A tryptophan, the bulkiest of the amino acids, marked one side of the helical surface addressed by a nanobody on an Hpt domain-containing protein from Gammaproteobacteria. The target sequence, which may represent a single domain of that protein, was: MTELSPRAQVLQAQLLRRYLDSIPEKLTQLADAWAVVQASAWSADSLARLKTPVHRLAGSAGSYGLEEVGLAARTLDASLKVSGPTPEQQDEIEQQLETLLCALAVAQKKT

The starting nanobody, of 113 residues, was: QVQLVESGGGLVQPGRSLRLSCAASGYTISNKIMAWYRQAPGKQRELVASILPVDYTMYADSVKGRFTISRDNGKNTVYLQMNSLKPEDTAVYYCNVGLRNYWGQGTQVTVSS

In silico complex, binder last:
Amino acid sequence: MTELSPRAQVLQAQLLRRYLDSIPEKLTQLADAWAVVQASAWSADSLARLKTPVHRLAGSAGSYGLEEVGLAARTLDASLKVSGPTPEQQDEIEQQLETLLCALAVAQKKT
Amino acid sequence: QVQLVESGGGLVQPGRSLRLSCAASGYTISNKIMAWYRQAPGKQRELVASILPVDYTMYADSVKGRFTISRDNGKNTVYLQMNSLKPEDTAVYYCNVGLRNYWGQGTQVTVSS
């Protein structure tokens, strides 16, 4: 019940390729947002700026079959709901962001 | 305790090269995010280059094609090869453990004729 026509399959592959080609921009956006978190000593505004691209990845990556990216993004997105994270929560966010960046870099290399 | 020690800075003429080193101790850098930042007088510290897990590298537009970040996991050391240096590259260069508030002391790079 899930067959795609040959034309639909080609379109889906093209959309995936465009998504994968955007990974360098996504990595840059995350790195820039993280630099602001560090510079502001974890201010609420900087965490909100980081959450935006993370939330987009959490909502989109699964649709492109990037399950590791999606899981890492959803995990980090949930952790970024807190404002004023404790040192332990900060360590978790750092680890979860590292996991997300690694998943993105791995996905990009497969293209 | 994490320590980062930058070295390799100096005074050089435009067009020359320098190689910066960042030796880490108390932290294993393999498959971690590491970065180089720089700060010129009166300016904010800016990201220059980063090396992500699986050795994915990223560069500021102003240094693309001229600078190369790398690491030697056996020496627990990150490098920044800086070619075709310009006066605009004059700054103190800092090594960073990419997602942590651990910084080295910095090494001065001065590019002047």

Residues were numbered sequentially along each chain, not by an antibody convention. All structures were computed rather than measured, and every statement about binding is a prediction drawn from a modelled interface.

In the starting complex the tryptophan, target Trp34, joined Leu97 and Glu98 in contacting Leu99 of the binder's third complementarity-determining region (CDR3). Binder Ile33, in CDR1, lay against target Glu98 and Leu101, while CDR2 covered target Leu27, Leu101, Cys102, Ala105, Gln108 and Lys109. Each design was made from the running best and compared with it.

## Design 1: L52Y

The CDR2 mutation L52Y strengthened the modelled interaction. Leucine had touched only target Leu101, whereas tyrosine also reached Leu27 and Ala105, and the backbone of binder Leu99 gained a hydrogen bond to target Trp34. The aromatic ring probably covered this nonpolar patch more fully. The design became the running best.

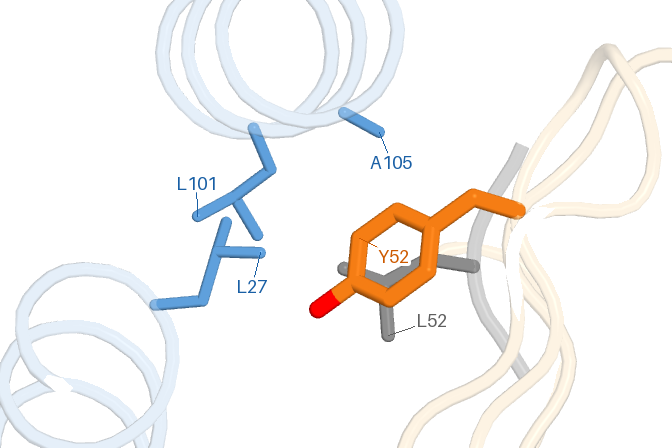
L52Y with the old side chain in gray, the new one in orange, and target Leu27, Leu101 and Ala105 in blue. The close-ups each come from a single predicted structure, whose polar contacts are dashed; a bond that most other predictions lack is treated as absent in the text.

## Design 2: L99I

With L99I in CDR3, the nanobody was predicted to bind more weakly. Leu99 had rested against target Trp34, Leu97, Glu98 and Leu101, its backbone hydrogen bonded to Trp34 and Gln38. Isoleucine branches closer to the backbone and may have fitted this loop poorly, but the variant could not be placed reliably.

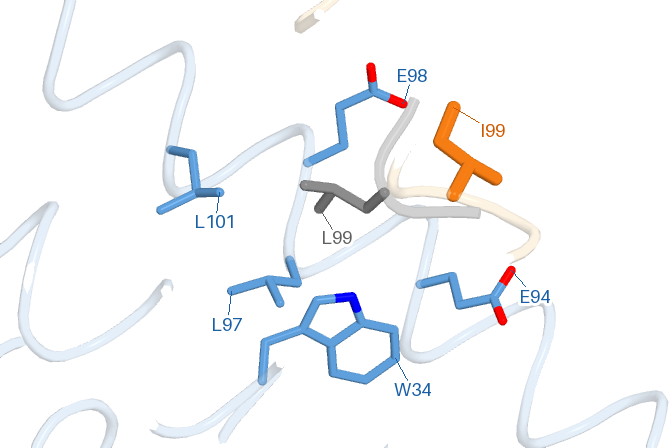
L99I laid onto the earlier pose, with target Trp34, Leu97, Glu98 and Leu101.

## Design 3: Y56F

Y56F, in CDR2, left predicted binding about the same. Tyrosine had contacted target Leu27, Ala105 and Gln108, of which phenylalanine kept only Leu27. The binder shifted, bringing its Ile33 onto target Trp34 and its Tyr52 onto target Ala31, and such gains may have offset the losses. Tyr56 was retained.

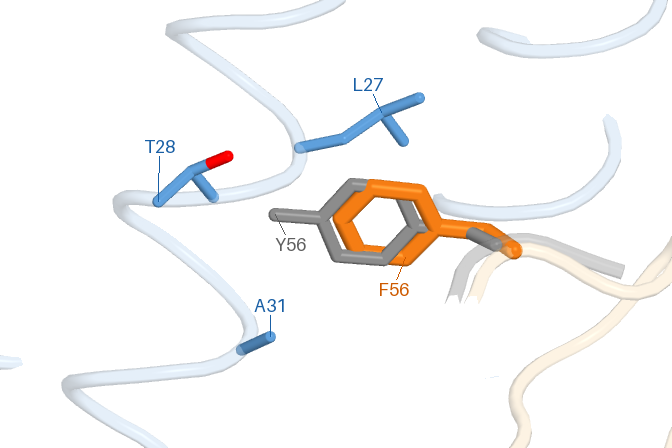
Y56F near target Leu27, Thr28 and Ala31, with the old binder laid onto the new pose.

## Design 4: Y52N

Y52N gave a far poorer predicted binder. No dependable pose emerged, but a short, polar asparagine seemed unlikely to replace the ring that had spanned target Leu27, Leu101 and Ala105.

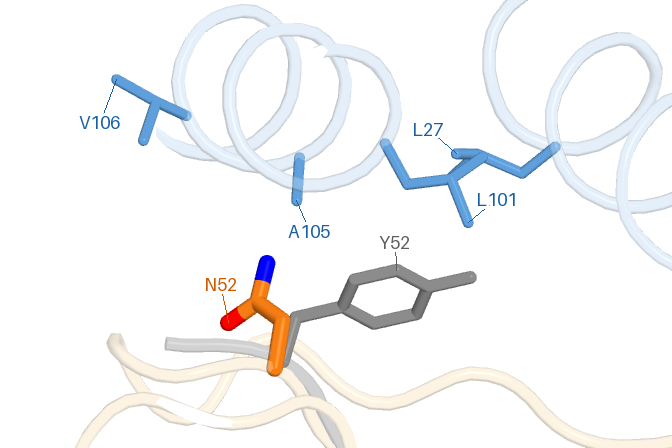
Y52N laid onto the earlier pose, with target Leu27, Leu101, Ala105 and Val106.

## Design 5: Y52K

The modelled interaction became much weaker with Y52K, and the binder's position was uncertain. Lysine has length but no flat face, and setting its charge against target Leu27, Leu101 and Ala105 would presumably have been costly.

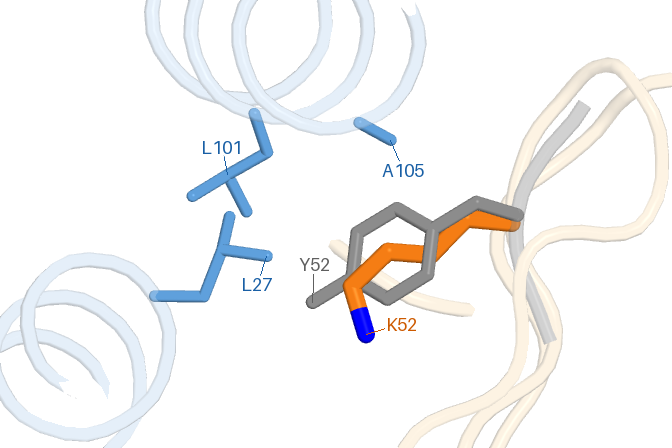
Y52K laid onto the earlier pose, with target Leu27, Leu101 and Ala105.

## Design 6: I33F

In CDR1, I33F greatly weakened predicted binding. Ile33 had sat against target Glu98, Leu101 and Cys102, with a backbone hydrogen bond to Glu98. Phenylalanine may have been too large for that space, although the model offered no trustworthy pose to confirm this.

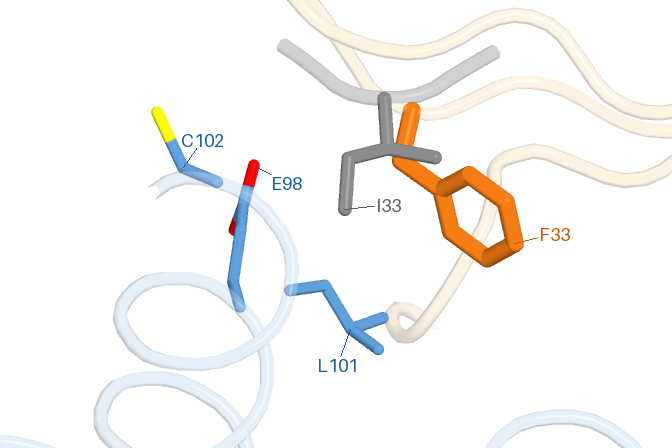
I33F with target Glu98, Leu101 and Cys102.

## Design 7: Y52L, V54G and L99T

Combining Y52L and V54G in CDR2 with L99T in CDR3 produced a poorer predicted binder. The mutations removed the ring over target Leu101, the side chain touching target Lys109 and the leucine beside target Trp34. Lost nonpolar surface was a plausible cause, but the new contacts were unresolved and no single mutation could be blamed.

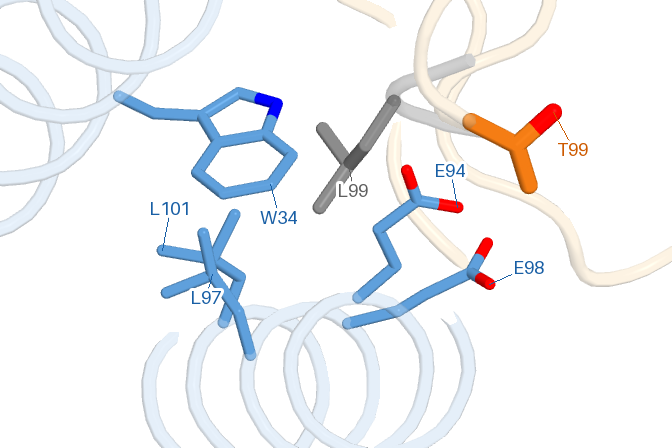
L99T laid onto the earlier pose, with target Trp34, Leu97, Glu98 and Leu101.

## Design 8: Y56E

The Y56E design was predicted to bind more weakly. Glutamate lost tyrosine's contact with target Leu27 and only grazed Ala105, Gln108 and Lys109, forming no salt bridge with the lysine. Since phenylalanine had been tolerated, the ring appeared to matter more here than the hydroxyl.

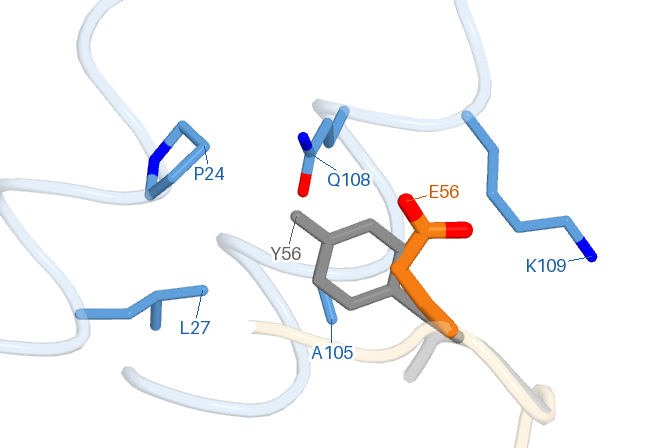
Y56E with target Pro24, Leu27, Ala105, Gln108 and Lys109.

## Design 9: K32R

K32R, in CDR1, yielded a better predicted binder. Lysine had scarcely reached target Glu98, but arginine formed a salt bridge with it, probably helped by its longer reach and broad guanidinium group. Binder Tyr52 meanwhile exchanged target Leu27 for Cys102. The running best now carried L52Y and K32R.

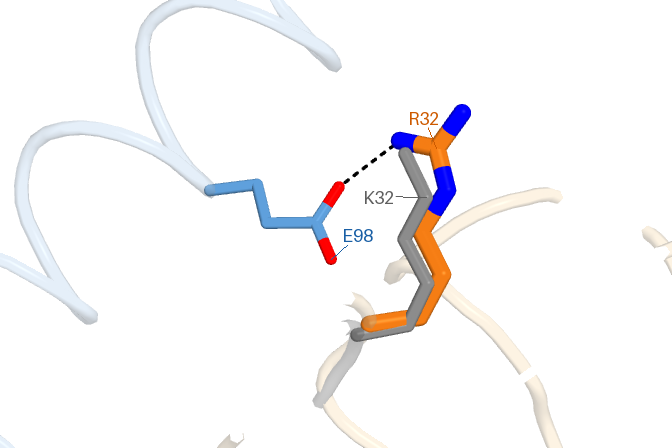
K32R with target Glu98.

## Design 10: L99V

L99V weakened the modelled interaction. Valine left the leucine's site beside target Trp34 for Trp42, Gln90, Asp91 and Glu94, and in the shifted pose binder Ile33 lost target Leu101 and Cys102. With the rest of CDR3 unchanged, the shorter side chain apparently could not hold the original arrangement.

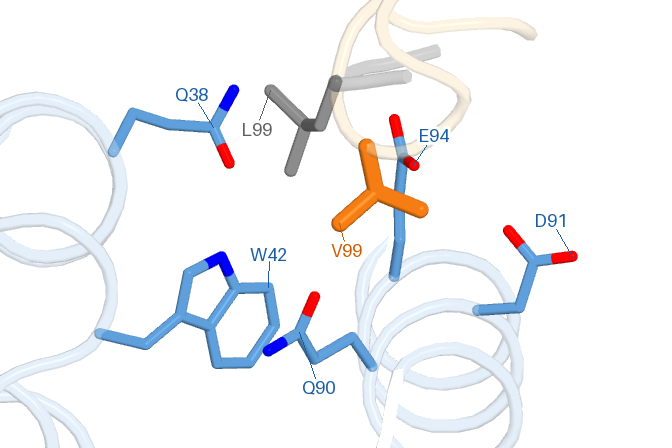
L99V near target Trp42, Gln90, Asp91 and Glu94, with the old binder laid onto the new pose.

## Design 11: I33P

Predicted binding was weaker after I33P. Proline still touched target Glu98 and Cys102, but lost Leu101 and the backbone hydrogen bond to Glu98, while binder Tyr52 parted from target Cys102. Its compact, rigid ring probably could not match the reach of isoleucine.

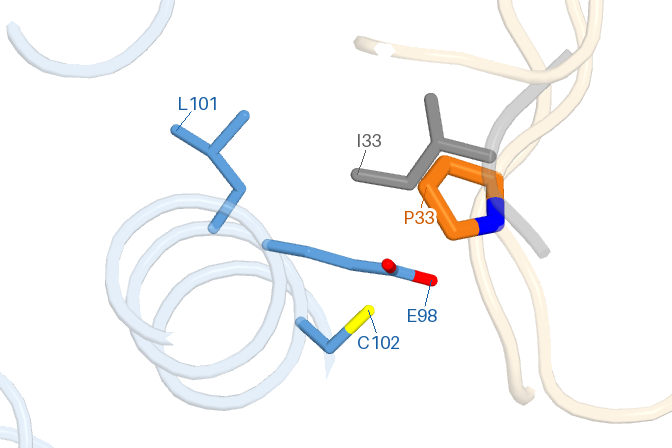
I33P with target Glu98, Leu101 and Cys102.

## Design 12: Y52W

With Y52W, the nanobody was predicted to bind far more weakly. Tyrosine had lain across target Leu101, Cys102 and Ala105, whereas the tryptophan variant found no convincing placement. The larger indole may have suited the surface poorly, suggesting that aromatic character alone was insufficient.

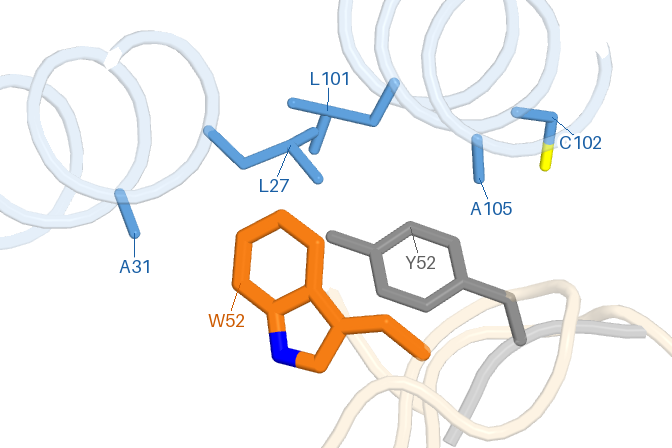
Y52W with target Leu27, Ala31, Leu101, Cys102 and Ala105.

## Design 13: Y52L, Y56F and L99T

Together, Y52L, Y56F and L99T made the modelled interaction much weaker. In a shifted pose, binder Leu52 touched target Ala31 and Leu101, binder Phe56 kept only target Leu27, and binder Thr99 traded the packing around target Trp34 for a backbone hydrogen bond to Glu94. Binder Ile33 also lost target Leu101 and Cys102. The disruption spanned all the CDRs and could not be assigned to one mutation.

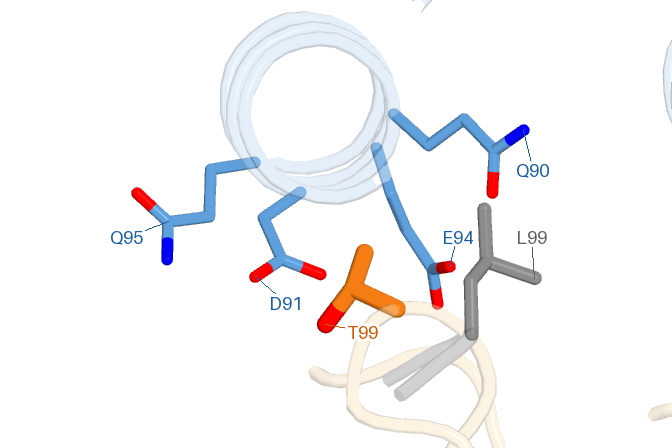
L99T near target Gln90, Asp91, Glu94 and Gln95, with the old binder laid onto the new pose.

## Design 14: G98L, L99V and R100Q

The adjacent CDR3 mutations G98L, L99V and R100Q gave a design predicted to bind far more tightly. Binder Gly98 had merely brushed target Glu98, whereas Leu98 packed against target Ala31. Binder Val99 gave up target Leu97 and Leu101 but touched Trp34, Glu94 and Glu98, keeping the backbone hydrogen bond to Trp34. Binder Gln100 replaced arginine's salt bridge to target Glu94 with a hydrogen bond to Glu98. Elsewhere in the binder, Tyr52 regained target Leu27, Asn101 met target Gln38, and Ile33 lost its contacts with target Glu98.

Because L99V alone had weakened predicted binding, its effect seemed either to depend on its neighbours or to be outweighed by them. The new leucine may have steadied the loop, but its contribution was not isolated. All three mutations entered the running best.

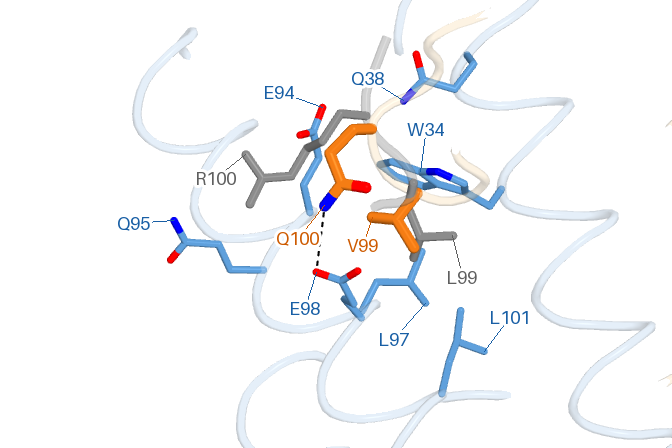
L99V and R100Q with target residues including Trp34, Gln38, Glu94 and Glu98.

## Design 15: I33A

I33A made the nanobody a poorer predicted binder. Isoleucine had packed against target Leu101 and Cys102, while alanine only skimmed Glu98 and Leu101. The packing of binder Val99 also moved from target Trp34 to Leu97. A methyl group was probably too small to fill the space.

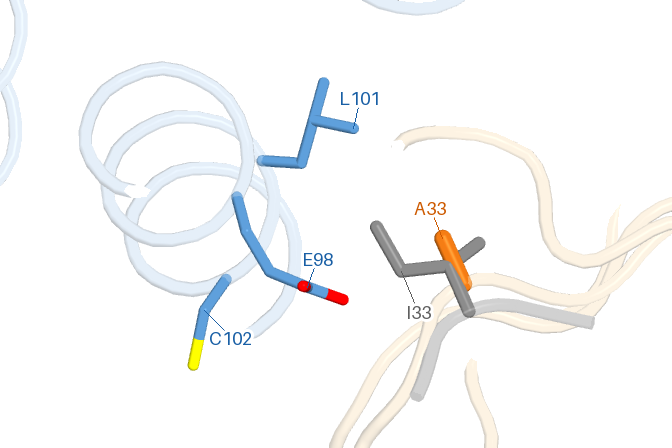
I33A with target Glu98, Leu101 and Cys102.

## Design 16: L98F, V99L and Q100R

L98F, accompanied by the reversions V99L and Q100R, weakened the modelled interaction. Binder Phe98 lay on target Leu101 instead of Ala31, binder Leu99 recovered its earlier packing without the hydrogen bond to target Trp34, and binder Asn101 no longer packed against target Gln38. Salt bridges from binder Arg100 to target Glu94 and Glu98 apparently did not compensate, although the individual effects could not be separated.

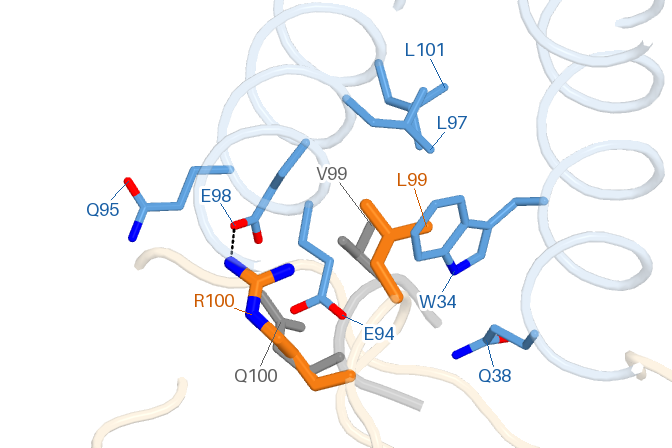
V99L and Q100R with target residues including Trp34, Gln38, Glu94 and Glu98.

## Design 17: Y52L

When Y52L restored the original CDR2 residue, predicted binding became far weaker. Leucine kept target Leu101 and Ala105 but lost Leu27 and Cys102, and binder Met58 moved from target Pro24 to Thr28. This single mutation supported the inference that tyrosine's broad coverage of the patch mattered.

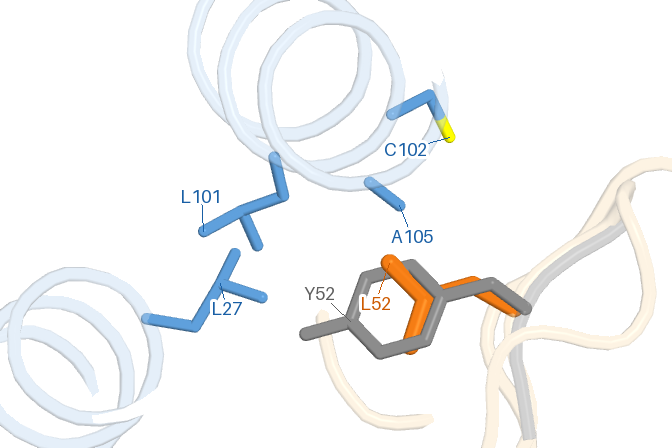
Y52L with target Leu27, Leu101, Cys102 and Ala105.

## Design 18: Y52W

Y52W, now made alongside the altered CDR3, gave a much poorer predicted binder. Tryptophan retained target Leu27, Leu101 and Ala105 and lost only Cys102. So modest a change in contacts did not explain the size of the effect, which may have reflected the ring's shape or the missing hydroxyl.

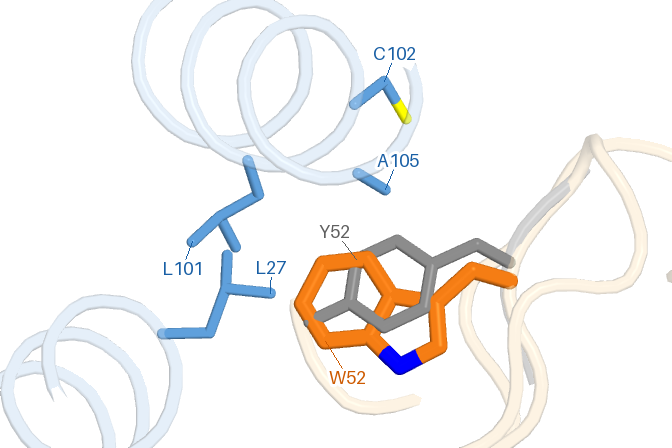
Y52W with target Leu27, Leu101, Cys102 and Ala105.

## The resulting interface

The best design overall was Design 14, which carried K32R, L52Y, G98L, L99V and R100Q. Its interface was modelled with confidence, and it was predicted to bind far more tightly than the starting nanobody.

Its sequence was: QVQLVESGGGLVQPGRSLRLSCAASGYTISNRIMAWYRQAPGKQRELVASIYPVDYTMYADSVKGRFTISRDNGKNTVYLQMNSLKPEDTAVYYCNVLVQNYWGQGTQVTVSS

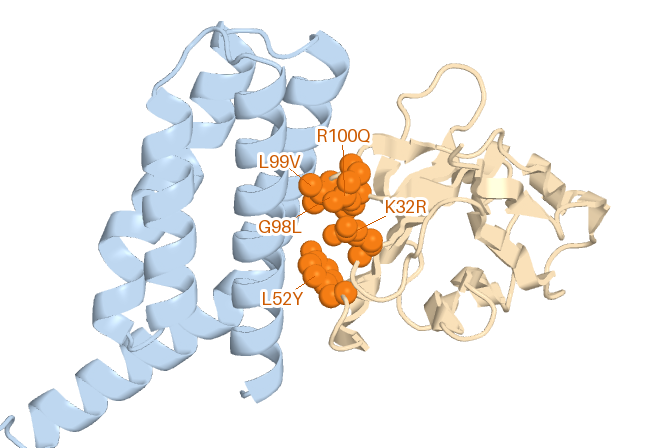
The whole final complex, with the target in pale blue, the binder in pale orange and the side chains that differ from the start as orange spheres.

The predictions favored close, nonpolar coverage of target Leu27, Leu101, Cys102 and Ala105. Binder position 52 was especially selective, with tyrosine preferred to leucine, asparagine, lysine and tryptophan. Position 33 favored the intermediate bulk of isoleucine over alanine, proline or phenylalanine, and position 56 accepted either tyrosine or phenylalanine. Beside this patch, target Glu98 was better served by arginine than by lysine at binder position 32.

Around target Ala31, Trp34 and Gln38, the models favored binder Leu98, Val99 and Gln100 as a set, combining aliphatic packing with hydrogen bonds to target Trp34 and Glu98. With glycine and arginine flanking position 99, however, leucine was preferred there to valine or isoleucine. The predictions therefore argued against transferring that valine without its neighbours, against charged or small polar side chains on the nonpolar patch, and against either enlarging or trimming binder Ile33 and Tyr52.